The binder covers a patch on a bacterial HPr domain-containing protein where helices present methionine, alanine and valine side chains, bordered by loops that mix hydrophobic, polar and charged residues.

The target sequence is: MIEKTFTIKNRLGLHARPAALFVQTSVRHNCKIQVSKVQSGEEIVVNGKSVMGIMMLAAACGEQVKVVLEGADEAAAMKGFEALFQRNFDEE

The starting design, a helical minibinder of 94 residues, is: ESVQDLIDRQFAPILAEVDRQPVSRRKRRLARRVFRRQQRLFREAARELPDLRRLELGELREADRAGPRGEFWQRALRILAFVISGGADRFLRN

Backbone model:
């Protein structure tokens, strides 16, 4: 099991198109993927392979999300997410 | 049946559940605003992005099949509880 926290840097946050790109990355891998918004208080965890789940997080620009991966291909999946966040989901 | 109709069908019982919450009228209006905003975002995404529409369609069909025991409904209930406990701003931020 590995986890990493990413900062949302694209202007419109993690909705619509970025959510689709996130899920497309997720479904290439067999590991369990859980995503939550880093915040104080109650935590809502969503399935990283669910586009409806990711959109419901409503993570905005400047907020952080924690990605937790568990499975045989967890390292490969994390590299995929690192690349995706580094290019800001191909948005400004 | 269109993706727009499927989206509306999934959000209708959620909005009804908001109206049944034993909380103030203000809190119910706020919760309703959160879910109507999410419904609008799903509709816009499905209209504008064909690949996202395909992913949404699959999840909406699964949600319809799974009913109240399914992940979509259970997730919506958790968000509703969070919103009525004072968390609405975290869902209404841009």
């Amino acid at each position: 099991m590995i986890e990493k926290t990413f900062t949302i840097k694209n202007r419109l946050g993690l909705h619509a198109r970025p959510a689709a790109l996130f899920v497309q990355t997720s479904v290439r891998h067999n590991c369990k993927i859980q995503v939550s918004k880093v915040q104080s208080g109650e935590e809502i965890v969503v399935n990283g392979k669910s586009v409806m789940g990711i959109m419901m997080l409503a993570a905005a620009c400047g907020e952080q999300v924690k990605v937790v991966l568990e499975g045989a291909d967890e390292a490969a999946a994390m590299k995929g997410f690192e690349a995706l966040f580094q290019r800001n989901f191909d948005e400004e | 049946e269109s993706v727009q109709d499927l989206i509306d069908r999934q959000f209708a019982p959620i909005l009804a559940e908001v109206d049944r919450q034993p909380v103030s009228r203000r809190k119910r209006r706020l919760a309703r605003r959160v879910f109507r905003r999410q419904q609008r975002l799903f509709r816009e995404a499905a209209r504008e992005l064909p690949d996202l529409r395909r992913l949404e369609l699959g999840e909406l069909r699964e949600a319809d099949r799974a009913g109240p025991r399914g992940e979509f409904w259970q997730r919506a209930l958790r968000i509703l509880a969070f919103v009525i406990s004072g968390g609405a701003d975290r869902f209404l931020r841009n």

All structures and outcomes here come from computational predictions, not measurements. Each trial makes one or more substitutions in the running best binder and is compared with it.

## Trial 1: L52G

Does L52G reduce how well the binder holds onto the target?

Result: Yes, the predicted hold is reduced. In the binder's third helix, L52 rests against target A16, A20 and V51. The glycine variant cannot be placed reliably, so its contacts are unknown. Glycine offers no side chain and makes helices more flexible, and either could explain the loss. The starting design remains the running best.

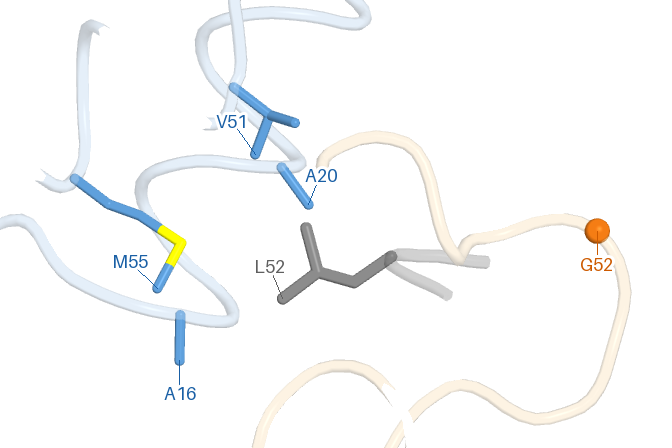
L52G, overlaid on the earlier pose, with the old side chain in gray, the new residue in orange and target A16, A20, V51 and M55 in blue. Dashes in these pictures mark polar contacts in a single prediction; the text counts only contacts that most of the models share.

## Trial 2: L55F + F91L

Would you expect L55F + F91L to destabilise the complex?

Result: Yes, it is predicted to be much less stable. Binder L55 only grazes target A20, V23 and V51, while binder F91, in the fifth helix, leans on target I44. The variant has no dependable modelled position, so contacts cannot show which substitution is responsible. Neither is kept.

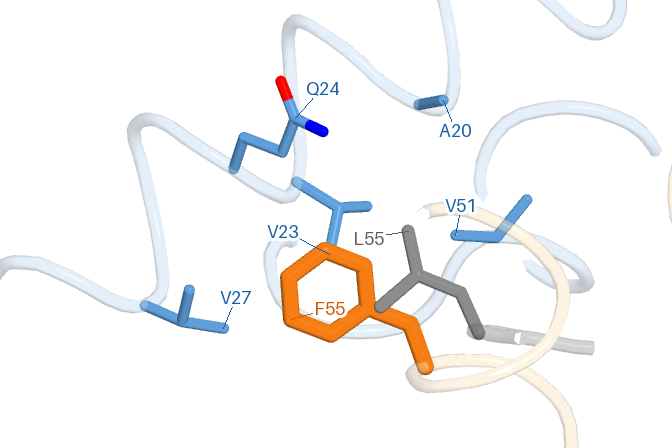
L55F beside target A20, V23, Q24, V27 and V51.

## Trial 3: R75Y

Does R75Y push the binder's affinity up or down?

Result: Up, by a large predicted margin. In the binder's fourth helix, R75 lies against target V46 and M56 and hydrogen-bonds to the backbone of target V45. Tyrosine instead covers target V46 and G53 and bonds to the backbone of target N47. An uncharged side chain probably suits this largely nonpolar spot, since burying a charge means stripping away its water. R75Y joins the running best.

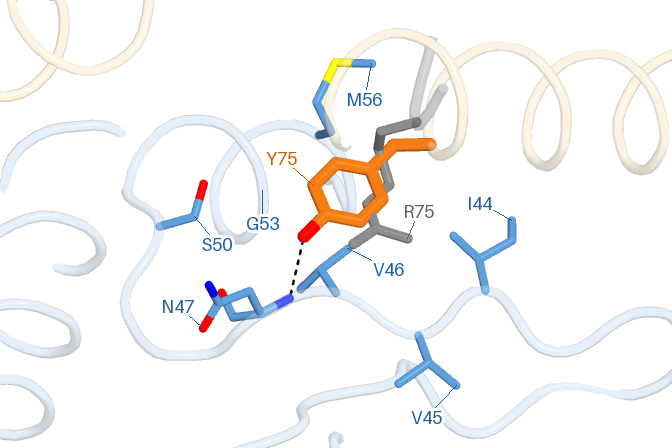
R75Y among target V45, V46, N47, G53 and M56.

## Trial 4: Y75V + R90N

Before Y75V + R90N goes on the order sheet, does it hurt binding?

Result: No, it is predicted to be essentially neutral. Valine keeps the contact with target V46 but gives up target G53 and N47. In the binder's fifth helix, N90 retains a backbone hydrogen bond to target K37 while losing arginine's other contacts, including a salt bridge to target E63. The tie suggests that tyrosine's ring and hydrogen bond are dispensable. The running best is unchanged.

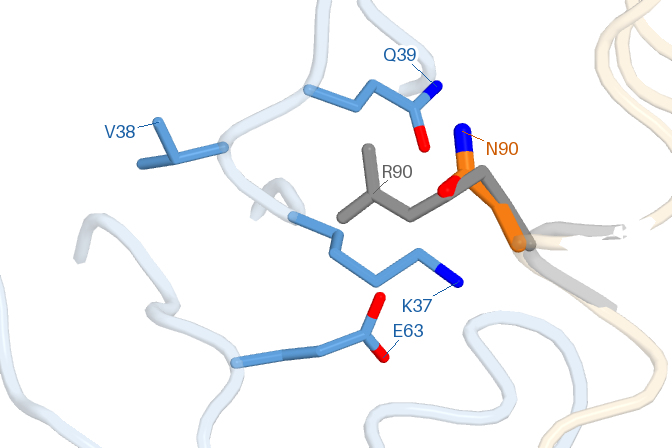
R90N near target K37, V38, Q39 and E63.

## Trial 5: E56M + F91Q

What's the likely effect of E56M + F91Q?

Result: No real change in predicted binding. Binder position 56 brushes target V51 and M52 with either side chain. Glutamine at binder position 91 loses phenylalanine's packing against target I44, L57 and A58, though a new contact between binder F35 and target M56 may help compensate. Neither substitution is carried forward.

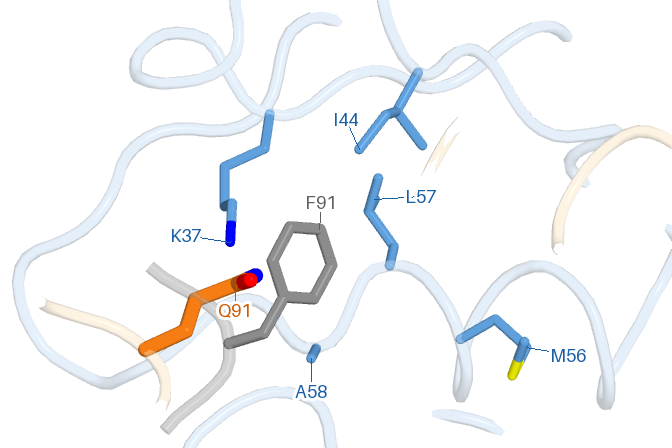
F91Q with target K37, I44, L57 and A58.

## Trial 6: L41R + L52A

Can the L41R + L52A variant out-bind the running best?

Result: Yes, it is predicted to. Binder position 41, in the second helix, has only glancing contact with target M55 before and after. Alanine gives up leucine's packing against target A16, V51 and M55, and just reaches target A20.

The gains appear nearby: binder A45 meets target M55, binder L55 meets target V23, and binder D51 hydrogen-bonds to target Q24. Alanine, small but helix-friendly unlike glycine, may let its neighbours settle closer, although its effect cannot be separated from arginine's. Both enter the running best.

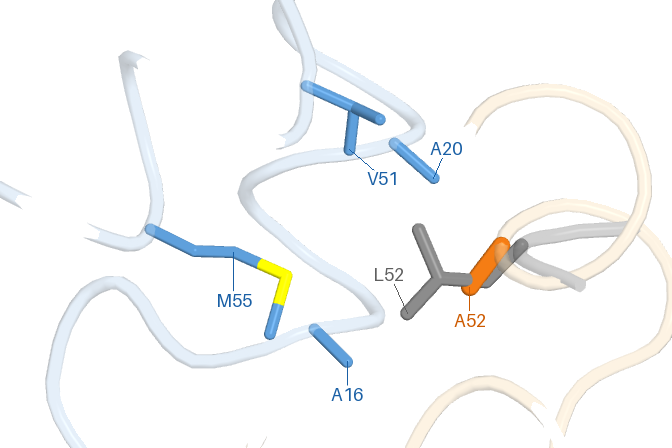
L52A facing target A16, A20, V51 and M55.

## Trial 7: E59R + N94Q

Does E59R + N94Q loosen the binder's hold?

Result: Yes, the modelled hold is far weaker. From the binder's third helix, E59 nestles against target S50, V51 and M52, hydrogen-bonding to the serine and to the backbone of the other two. A carboxylate is well suited to the exposed backbone NH groups at the start of a helix, as here. Arginine cannot accept such bonds and only skims target M52. Binder Q94 gains backbone bonds to target A58 and A59, apparently too little to compensate. The pair is dropped.

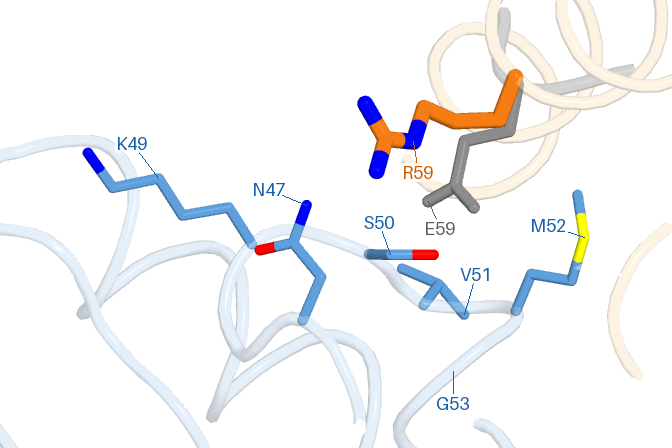
E59R next to target K49, S50, V51 and M52.

## Trial 8: A45L + Y75L

Would you expect A45L + Y75L to make the complex less stable?

Result: No, predicted stability stays about the same. Binder position 45 touches target A16 and M55 as either alanine or leucine. Binder L75 keeps target V46 and trades target G53 and N47 for target M56, again suggesting that nonpolar packing is enough here. The running best stands.

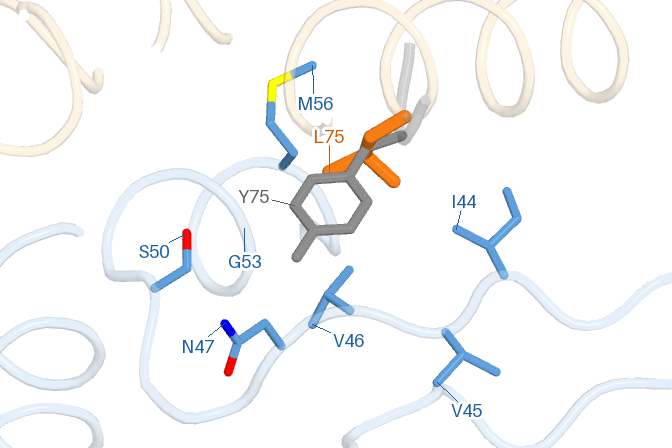
Y75L among target V46, N47, G53 and M56.

## Trial 9: E71R + Y75R

Which way does E71R + Y75R move affinity?

Result: Down, and steeply, in the prediction. Both substitutions remove a hydrogen bond to target N47, although binder R75 still lies against target V46 and G53. Valine and leucine manage without tyrosine's bond, so positive charge in this patch is a likelier cause, and E71R may contribute too. Neither is retained.

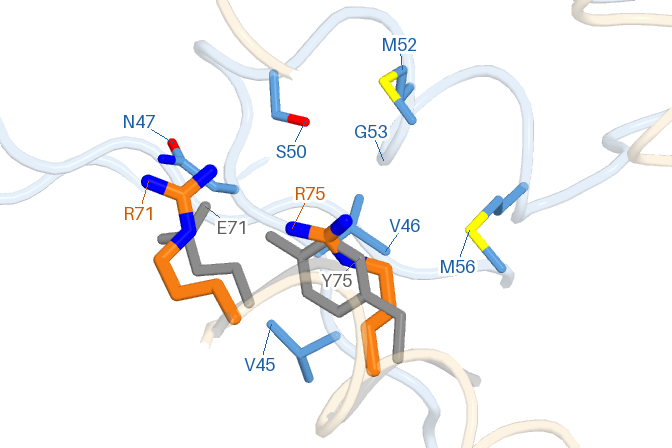
Y75R and E71R with target V46, N47, S50 and G53.

## Trial 10: E59M + R78K

Before ordering E59M + R78K, should we expect it to hurt binding?

Result: Yes, predicted binding suffers badly. Methionine touches target V51, M52 and M55 but makes none of glutamate's hydrogen bonds. In the binder's fourth helix, K78 exchanges arginine's salt bridge to target E42 for contact with target I44 and a bond to the backbone of target V45. The binder also shifts on the target. Losing glutamate is a plausible cause, though not isolated here, and the pair is set aside.

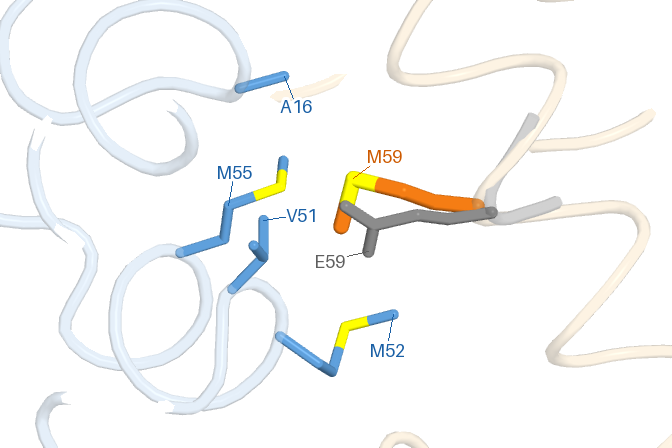
E59M, with the old binder overlaid on the new pose, near target A16, V51, M52 and M55.

## Trial 11: L49D + E56L

What is L49D + E56L likely to do?

Result: A gain in binding is predicted. In a binder loop, L49 lies against target A16 and R17. Aspartate keeps the arginine contact and adds a salt bridge to it. Meanwhile, binder L56 sits firmly against target V51, which glutamate only brushes, and binder R41 gains hydrogen bonds to the backbone of target L14 and M55. Each substitution matches its neighbour's chemistry, so either could be helping. Both join the running best.

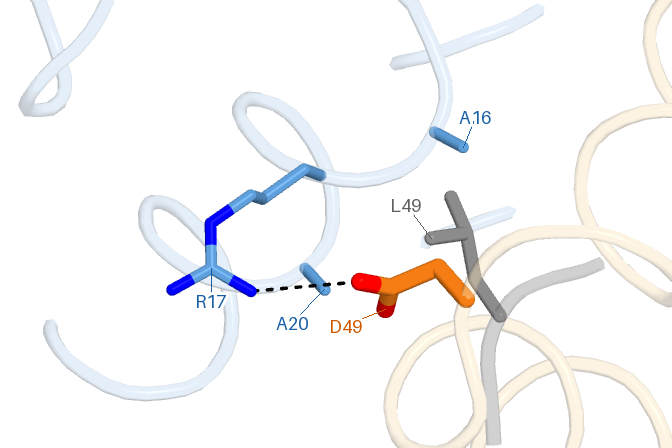
L49D beside target A16, R17 and A20.

## Trial 12: E71H

Can the E71H variant bind more tightly than the running best?

Result: No, the prediction is a tie. Binder E71 now has only marginal contact with target N47 and S50, and histidine makes no consistent contact, so there is probably little to lose. Glutamate stays.

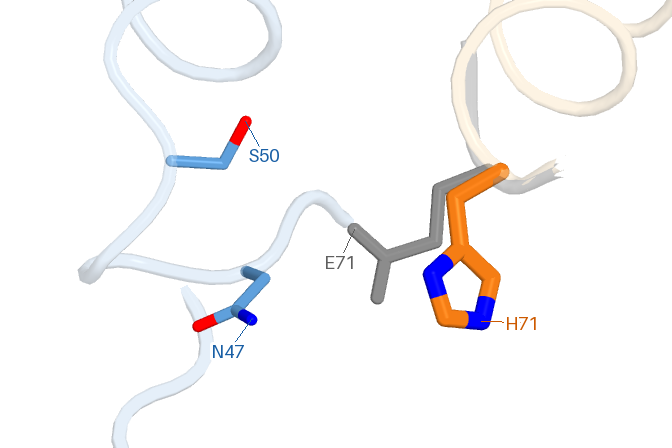
E71H near target N47 and S50.

## Trial 13: E59I + R78V

Does E59I + R78V weaken the binder's grip?

Result: Yes, the computed grip is greatly reduced. Isoleucine touches target V51 but cannot reproduce the hydrogen bonds to target S50, V51 and M52. Binder position 78 contacts target I44 as either arginine or valine, which points to E59I as the likelier cause. Neither is kept.

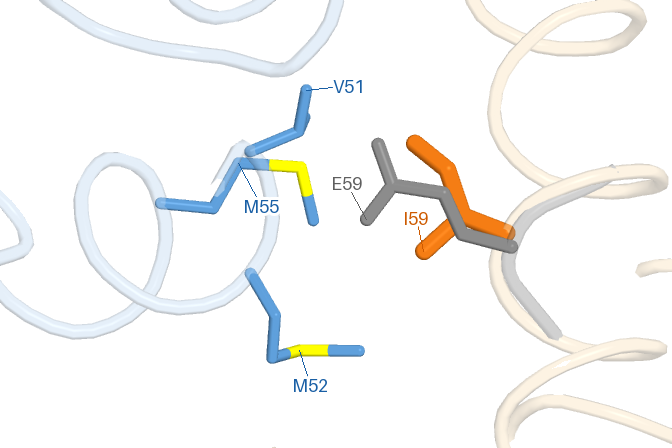
E59I, with the old binder overlaid on the new pose, beside target V51, M52 and M55.

## Trial 14: Q38F + Y75I

Would you expect Q38F + Y75I to destabilise the complex?

Result: No, modelled stability is about the same. In the binder's second helix, F38 still rests on target M56 but lacks glutamine's hydrogen bond to that residue's backbone. Binder I75 keeps only target V46, consistent with a site that accepts several hydrophobic shapes. The running best is unchanged.

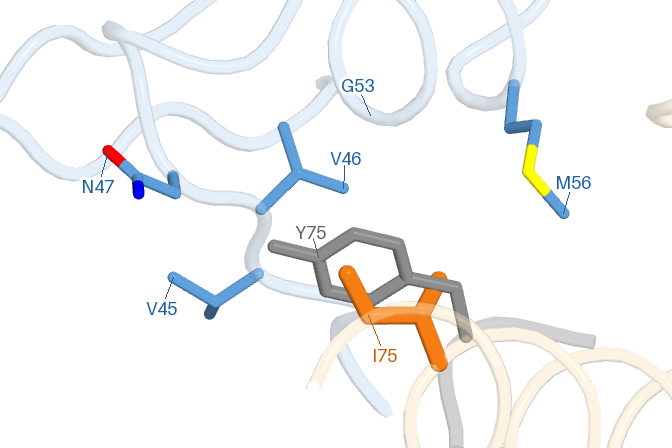
Y75I among target V46, N47, G53 and M56.

## Trial 15: E59F + N94W

Does E59F + N94W send affinity up or down?

Result: Down, according to the prediction. Phenylalanine covers target S50 and M52 without hydrogen-bonding to them, suggesting again that packing cannot replace the carboxylate. At the binder's C-terminus, tryptophan swaps asparagine's contact with target A60 for light touches around the same loop. The pair is not carried forward.

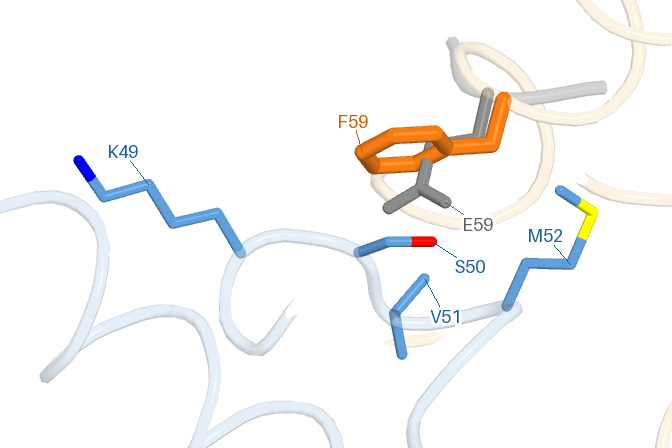
E59F against target K49, S50, V51 and M52.

## Trial 16: L56S + R78G

Before L56S + R78G is ordered, does it harm binding?

Result: Yes, predicted binding falls sharply. Binder L56 and R78 lose their contacts with target V51 and I44, respectively. The binder shifts, and its D49 no longer forms a salt bridge with target R17. Lost packing and a helix loosened by glycine could both contribute. Neither substitution is kept.

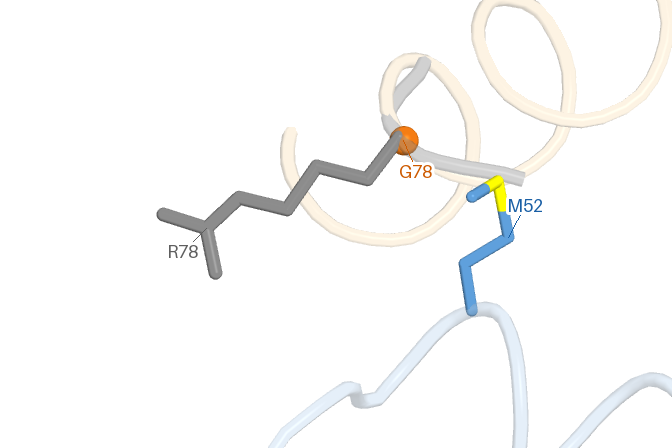
R78G, with the old binder overlaid on the new pose, and target M52.

## What this target wants

The overall best is the trial 11 design, carrying L41R + L49D + L52A + E56L + R75Y. It is predicted to bind far better than the start, and its interface is modelled with confidence.

Its sequence is: ESVQDLIDRQFAPILAEVDRQPVSRRKRRLARRVFRRQQRRFREAAREDPDARRLLLGELREADRAGPRGEFWQYALRILAFVISGGADRFLRN

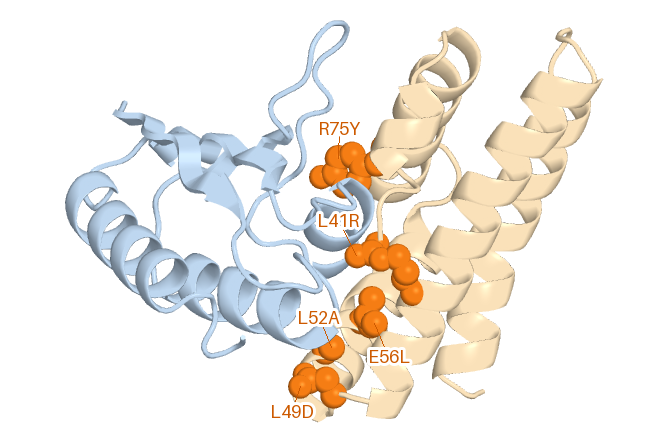
The whole final complex, with the target in pale blue, the binder in pale orange and side chains that differ from the start as orange spheres.

The predictions favor glutamate at binder position 59, hydrogen-bonded to target S50 and the backbone of target V51 and M52. Every variant replacing it fares worse, though each carries a second substitution. At binder position 75 they favor an uncharged, hydrophobic side chain against target V46. Tyrosine gives a large gain over arginine, and paired variants with valine, leucine or isoleucine match it.

In the modelled interface, binder F42, L60, F72 and I79 cover target M52 and M56, although no trial varies them. Around that centre, the favored pairs are alanine at binder position 52 with arginine at 41, and aspartate at 49, facing target R17, with leucine at 56, facing target V51.

In the binder, the predictions argue against replacing E59, arginine at 75 and glycine at 52, as well as the combinations L55F + F91L and L56S + R78G.